# Antibody Fv mutations against a pentapeptide repeat-containing protein

Target, a pentapeptide repeat-containing protein from Alphaproteobacteria bacterium MarineAlpha9_Bin6 (possibly one domain; residues unprefixed): MGCQLDGADFRNSNLSKANFSFASLRGSDLAFASMRQTNLGVANLRGANLYYADLRRANLHKANLSGANLYGANLSSANLKDATLEGALFCKAKMPWGEDHSDCAE

Starting Fv (heavy chain H: and light chain L:, each numbered sequentially): VH: QVQLQESGPGLVKPSETLSLTCTVSGGSMRGYDWSWVRQPPGKGLEWIGYIDYKGLTLYNPSLKSRLTISVDMSKSQFSLTLSSATAADTAVYYCAREPTDVSPGGFDYWGQGTLVTVSS VL: DIVMTQSPLSLPVTPGEPASISCRSSQSYELGRGGYPLAWYLQKPGQSPQLLIYLVSKRYSGVPDRFSGSGSGTDFTLKISRVEAEDVGVYYCMQQTTTSDTFGQGTRLEIK

Predicted starting complex, target first:
Amino acid sequence: MGCQLDGADFRNSNLSKANFSFASLRGSDLAFASMRQTNLGVANLRGANLYYADLRRANLHKANLSGANLYGANLSSANLKDATLEGALFCKAKMPWGEDHSDCAE
Amino acid sequence: QVQLQESGPGLVKPSETLSLTCTVSGGSMRGYDWSWVRQPPGKGLEWIGYIDYKGLTLYNPSLKSRLTISVDMSKSQFSLTLSSATAADTAVYYCAREPTDVSPGGFDYWGQGTLVTVSS
Amino acid sequence: DIVMTQSPLSLPVTPGEPASISCRSSQSYELGRGGYPLAWYLQKPGQSPQLLIYLVSKRYSGVPDRFSGSGSGTDFTLKISRVEAEDVGVYYCMQQTTTSDTFGQGTRLEIK
């Protein structure tokens, strides 16, 4: 927790149940990562790539996801309360409030 | 059609381990979470915990210290053990399925339930 | 550590009349943007529970449209617009969190 991991390559990694609370993960590549039940509370995920990441039941309370790529991500049952989502891409995302296609391009 | 069936001993002595198996037929275990839920006679439902097909678990905190859930993909089964059984563990035990492709989907298929009595 | 409290615990209803069941959580567990991980189940006499409603208000496949769910914050409601004899049983709400699932204590619906 509290790790400095900006720009890290976690593609296809199994990070389930890991504790990344307060971590800096700006611009990290988490595409296709397994992140079920991962604690990302107050983590900085600004600009991170979460393309098709599996975040079911993850804790993202107060996380910064501004500009993150959530295309195809599965955030069902994840806690996004008070998270910052400005500019995030939601196409085909499975969000805790339902599937979100708001940013799908043609 | 997916079917779930609980099996195991119906009578367990106090201090011994309660063990149950759920057999899944008519479908794949992949892409689902597999839960145990119990119901003491005449009382309400209590969630026990789940396992996914890769073996990742989440346990009810009140039972966590005594609880193990495991999966055997080759047999299409998942199992429950609850150590140090007491009379408070007497219940009908259900296994149940939760789809992971909806947010959140609830338990869409349930087994018929099996009664386990903890008695000397 | 969420506690789910249902009211009433027993609900006698005349067939054809509406019914309303309340479920309250001890704390709000909003997932963001007004999403709540709350479901409703019916357990008919002698049967396993069956899913009726998920995500507060979404009906599970095959569930009649006389069943509806609503609510936000800590207060959630299941409504049956016209009770039928086949609706008899115990109704449970359930809320998921990142660490557990928690059922309410149940509401027994009976025909009077």

Every structure and effect reported here is computed by a predictive model rather than measured.

## The heavy chain near R36 and K17

The first design is H:D33->E + H:T57->A. H:D33, in CDR-H1, forms salt bridges with target R36 and R56, and the backbone of H:T57, in CDR-H2, hydrogen-bonds to K17. Predicted binding is weaker than in the parent, here the starting Fv. The model cannot place the variant reliably. A longer acid may fit the arginines less well, but the two mutations cannot be separated.

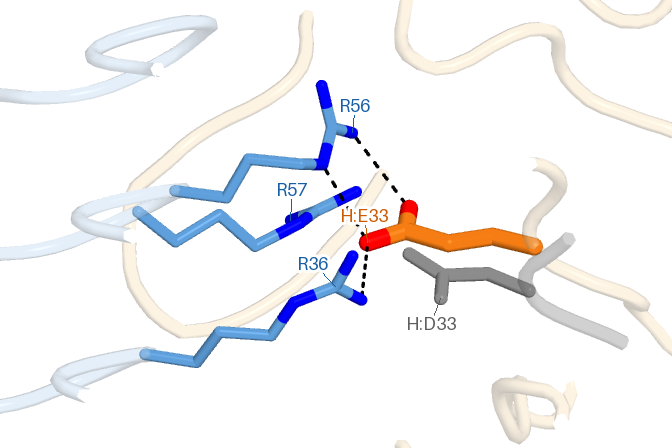
H:D33->E near R36, R56 and R57, with the old side chain gray, the new one orange and target residues blue. Each close-up shows one of several predicted models, with close polar atoms joined by dashes; some don't hold up in repeat predictions, and the text doesn't count them.

H:D52->W + L:Y29->L alters a CDR-H2 aspartate paired with R36 and a CDR-L1 tyrosine resting against N79. The result is a decline in predicted binding, with no dependable pose. Trading a salt bridge for a bulky neutral ring is a plausible cause, though the loss of the tyrosine may contribute.

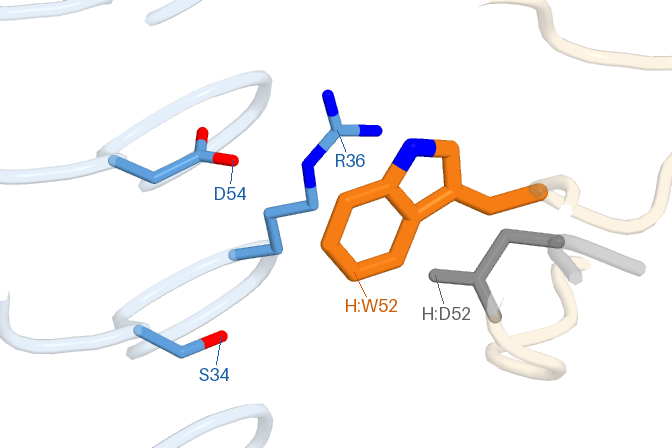
H:D52->W beside target S34, R36 and D54.

H:T57->S revisits the residue whose backbone bonds to K17. Binding drops in the model, and the docking is uncertain. Serine keeps both backbone and hydroxyl, so the known contact does not explain this. Threonine's branched side chain, which alanine also lacks, may help hold the local conformation.

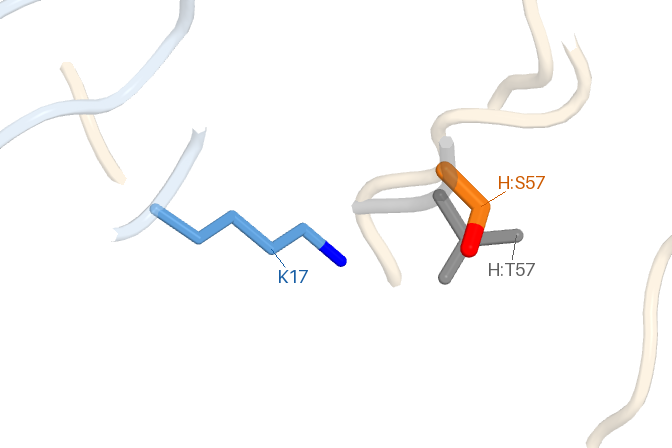
H:T57->S beside target K17.

## The CDR3 loops and flanking positions

H:D101->T removes a CDR-H3 charge that only grazes K94. The predicted interface is about equal to that of the parent, which is retained. The threonine brushes N74 and K94, H:T100 gains a hydrogen bond to R36 and L:L31 meets N79, while H:S103 loses its packing against S76. An acid this loosely engaged appears to contribute little.

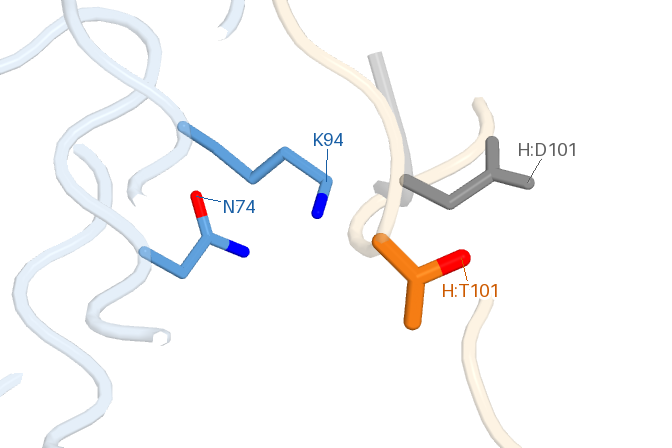
H:D101->T near target N74 and K94.

L:T98->I replaces a CDR-L3 threonine lying against R57. In this variant, the modelled association is stronger, and it becomes the parent. Isoleucine keeps the R57 contact and also reaches N59. A larger nonpolar branch probably covers more of this surface, since even polar residues offer methylene groups to pack against.

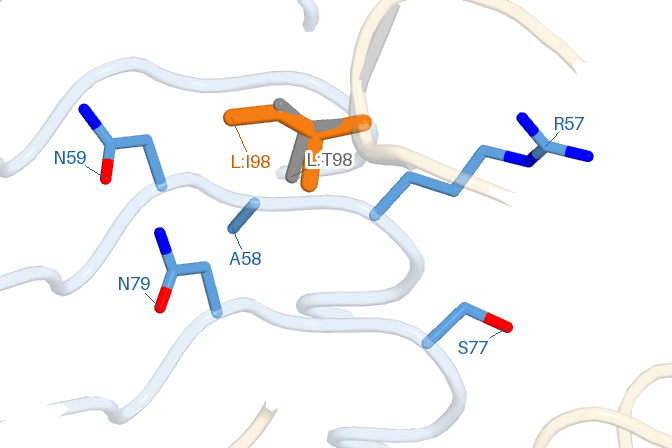
L:T98->I with target R57, A58, N59, S77 and N79.

H:L56->N + L:G35->W changes a CDR-H2 leucine packed against S16, K17, R36 and Q37, and a CDR-L1 glycine in marginal contact with W97. A large decline in predicted binding follows, and no convincing complex emerges. Asparagine gives up nonpolar surface and tryptophan may crowd the light-chain loop; this design cannot tell the two effects apart.

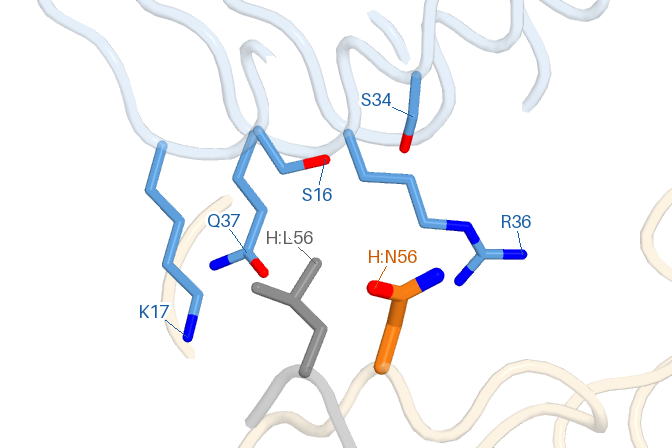
H:L56->N among target S16, K17, S34, R36 and Q37.

L:D101->Y replaces the CDR-L3 acid that forms a salt bridge with R57. Modelled binding falls. Tyrosine hydrogen-bonds to R57, and H:D33 switches its salt bridge from R56 to R57. H:T100 gains a hydrogen bond to R56 and H:D101 packs against K94, but H:T57 and H:L58 lose contact with Q37. A neutral hydrogen bond seems a poor substitute for the charge, whose removal may pull the surrounding network out of register.

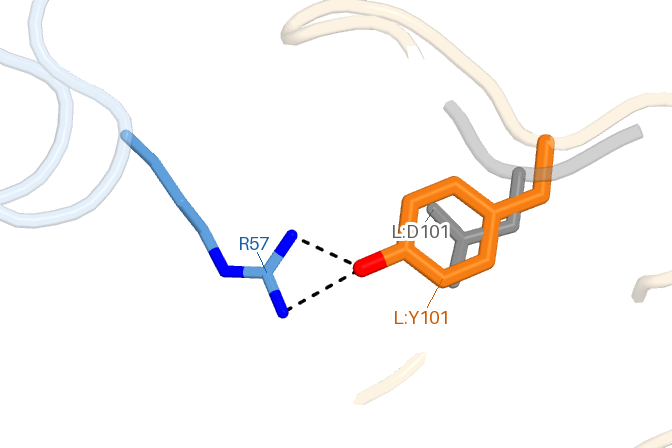
L:D101->Y beside target R57.

## Contacts across both variable domains

H:D33->G + L:L31->H affects the acid bridging R36 and R56, and a CDR-L1 leucine that packs against P96 while pairing its backbone with those of L80 and K81. The predicted interface is far worse than the parent's, with no reliable binding mode. Glycine cannot form salt bridges, and polar histidine may suit the proline surface poorly. Either could account for the loss.

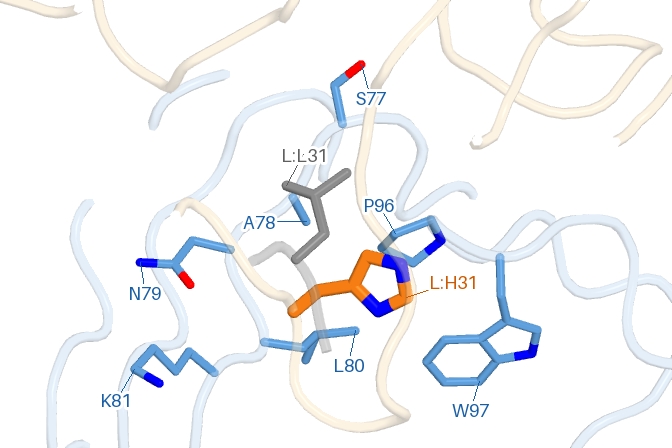
L:L31->H with target S77, A78, N79, L80, K81, P96 and W97.

H:L58->A + L:L55->V shortens a CDR-H2 leucine lying against Q37 and R57, and a CDR-L2 leucine at the fringe of P96 and W97. This variant is predicted to bind more weakly. Alanine only skims Q37, and valine remains peripheral. H:L56 and H:T57 also lose Q37, while L:L31 gains packing on S77 but loses its backbone bond to K81. Reduced coverage of Q37 is a likely explanation, although H:L58->A is not tested alone.

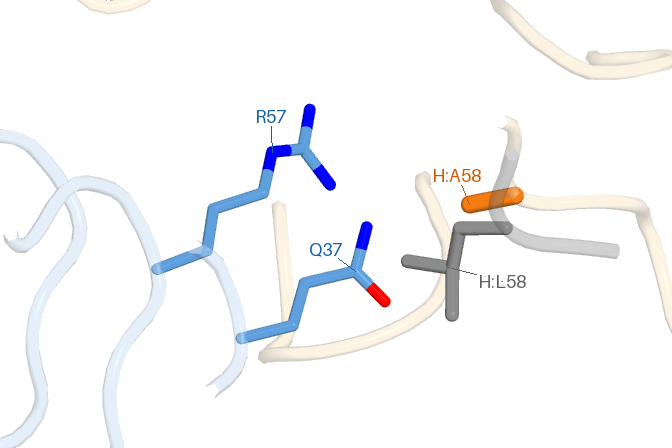
H:L58->A near target Q37 and R57.

## CDR-H3 and CDR-L1 along the R56 to W97 surface

H:P99->R + H:P104->G replaces two CDR-H3 prolines, the first in slight contact with R56 and the second with S77 and P96. The pair brings an improvement in predicted binding and is carried forward. H:R99 and H:V102 now make backbone hydrogen bonds to R56, H:G104 makes one to S77, and L:L31 packs against S77. Proline restricts the main chain and has no amide hydrogen, so the gain may come from freeing the loop to bond through its backbone. Neither mutation can be credited individually.

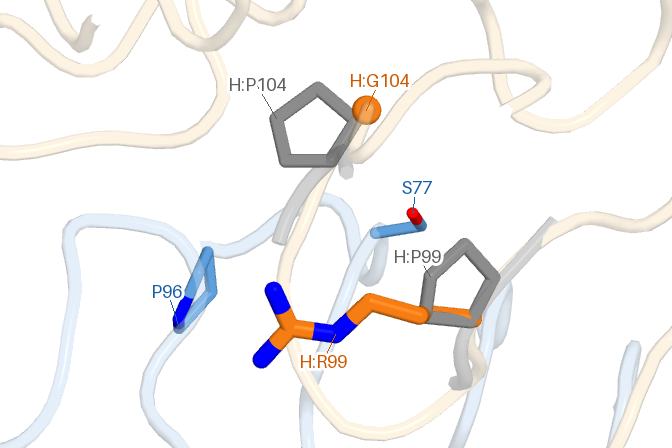
H:P104->G + H:P99->R, with target S77 and P96.

H:S103->M + L:E30->W changes a CDR-H3 serine that rests on P96 and hydrogen-bonds to the backbones of S77 and P96, and a CDR-L1 glutamate that packs and forms a salt bridge with K81. Binding drops sharply in the model, leaving the pose unresolved. Both mutations put a larger hydrophobic group in place of a specific polar partner, which probably costs those bonds and may add crowding.

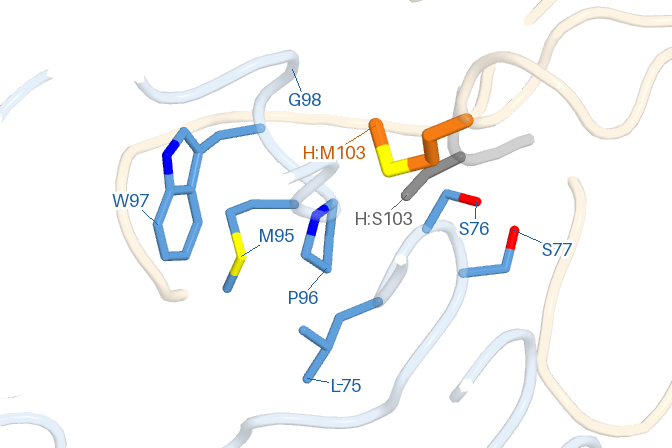
H:S103->M with target L75, S76, S77, M95, P96, W97 and G98.

H:R99->P + L:R33->Y restores a proline where the backbone bonds to R56, and replaces a CDR-L1 arginine that lies against W97 and pairs with target D100. The predicted interface is worse than the parent's. Proline makes no persistent contact. Tyrosine packs against L85 and W97 and hydrogen-bonds to the A83 backbone, but the salt bridge is gone. The added packing apparently fails to offset the lost polar contacts, though each mutation's share is unknown.

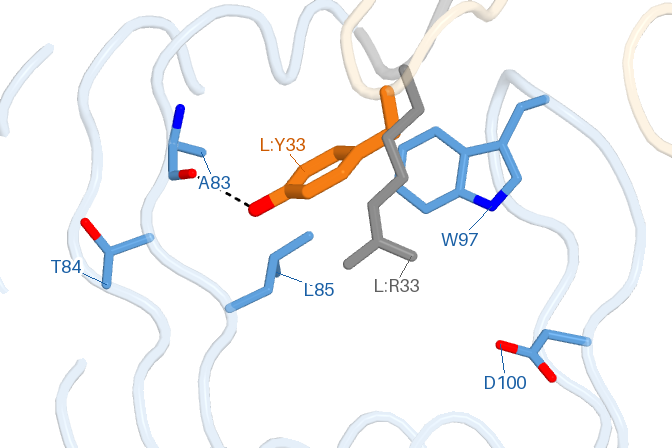
L:R33->Y with target A83, T84, L85, W97 and D100.

H:D52->N + L:G32->L neutralizes an acid paired with R36 and enlarges a CDR-L1 glycine that lightly touches L80, K81 and W97. Predicted binding is much weaker, and the variant finds no trustworthy pose. Both designs that remove the H:D52 charge fare poorly, consistent with a need for that salt bridge. Each carries a second mutation, however, and here leucine may clash or distort a loop that relies on glycine.

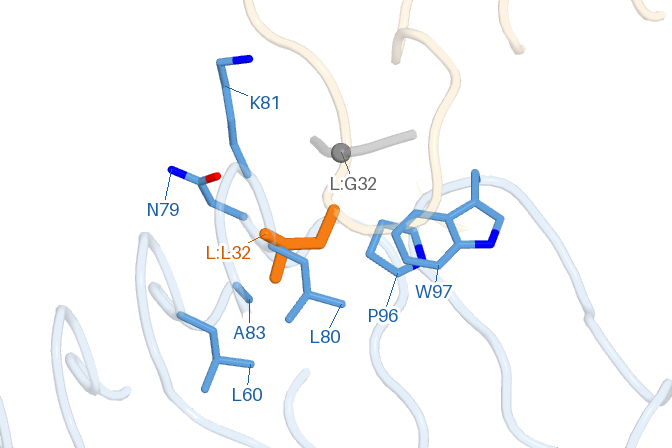
L:G32->L laid onto the parent's pose, with target L60, N79, L80, K81, A83, P96 and W97.

L:G35->S + L:T99->D changes the glycine at the edge of W97 and a CDR-L3 threonine with no lasting target contact. Predicted binding improves, making this design the parent. Serine packs against W97, the aspartate remains unengaged, and L:I98 loses its contact with R57. A small side chain may fill space beside W97 that cannot take tryptophan. The added negative charge could also complement the basic target surface from a distance, so the source of the gain is uncertain.

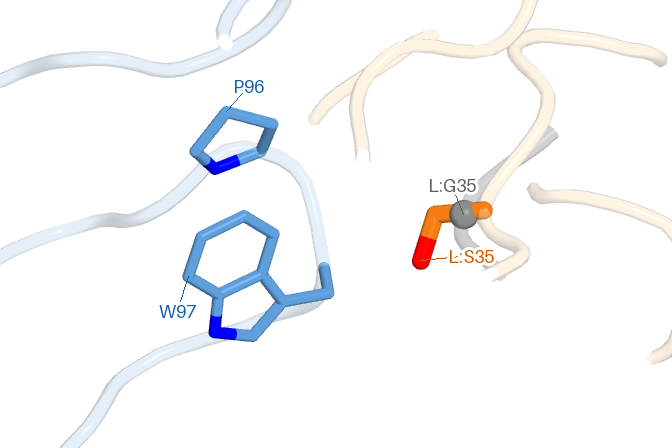
L:G35->S beside target P96 and W97.

## CDR-H2 near S16 and K17

H:L56->D replaces the leucine covering S16, K17, R36 and Q37. Modelled binding holds roughly steady, and the parent is kept. Aspartate makes only glancing contact with N14, S16 and S34. H:K54 gains a salt bridge with target D54 but approaches the like-charged R36, and L:I98 packs against Q37. These changes may balance out. The tolerance also hints that L:G35->W drove the large loss seen alongside H:L56->N, although both the substitution and the parent differ.

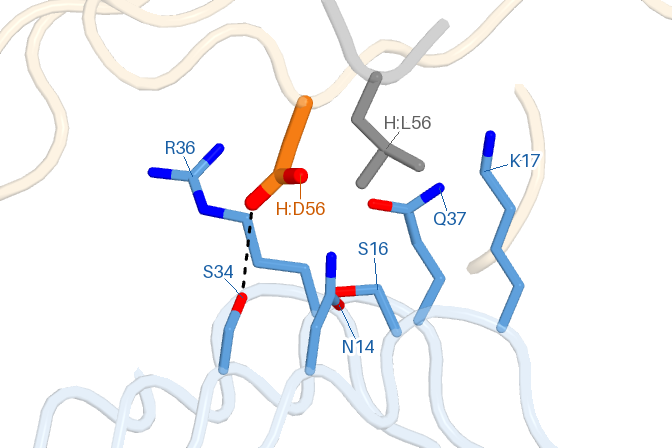
H:L56->D with target N14, S16, K17, S34, R36 and Q37.

## The resulting complex

The best design carries H:P99->R + H:P104->G + L:G35->S + L:T98->I + L:T99->D. It is predicted to bind far better than the starting Fv, and its modelled interface is moderately confident.

Sequence of this design: VH: QVQLQESGPGLVKPSETLSLTCTVSGGSMRGYDWSWVRQPPGKGLEWIGYIDYKGLTLYNPSLKSRLTISVDMSKSQFSLTLSSATAADTAVYYCARERTDVSGGGFDYWGQGTLVTVSS VL: DIVMTQSPLSLPVTPGEPASISCRSSQSYELGRGSYPLAWYLQKPGQSPQLLIYLVSKRYSGVPDRFSGSGSGTDFTLKISRVEAEDVGVYYCMQQTIDSDTFGQGTRLEIK

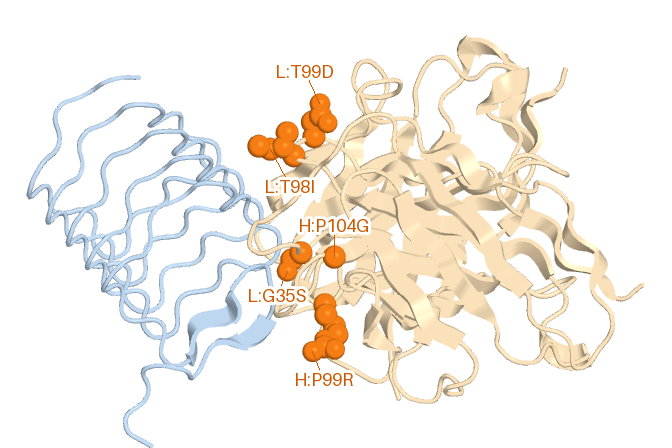
The whole final complex, with the target pale blue, the binder pale orange and side chains that differ from the start as orange spheres.

## What the predictions favor

The predictions favor acids facing the target's basic loop residues: H:D33, H:D52 and H:E98 at R36 and R56, L:D101 at R57, and L:E30 at K81. Only L:D101 is tested alone, and H:E98 is never varied. They also favor a CDR-H3 without prolines at H:99 and H:104, whose backbone can bond to R56 and S77, with a small hydroxyl side chain at H:103.

Packing appears best served by isoleucine at L:98 against N59, leucine at L:31 against S77 and P96, and arginine at L:33 and serine at L:35 against W97. Threonine is preferred at H:57, and leucine probably at H:58, whereas H:56 and H:101 each tolerate a substitution.

The main things to avoid are neutralizing well-paired acids and placing bulky groups at H:103, L:32 or L:35. The warning on bulk rests on paired mutations, so it is less certain for any single position.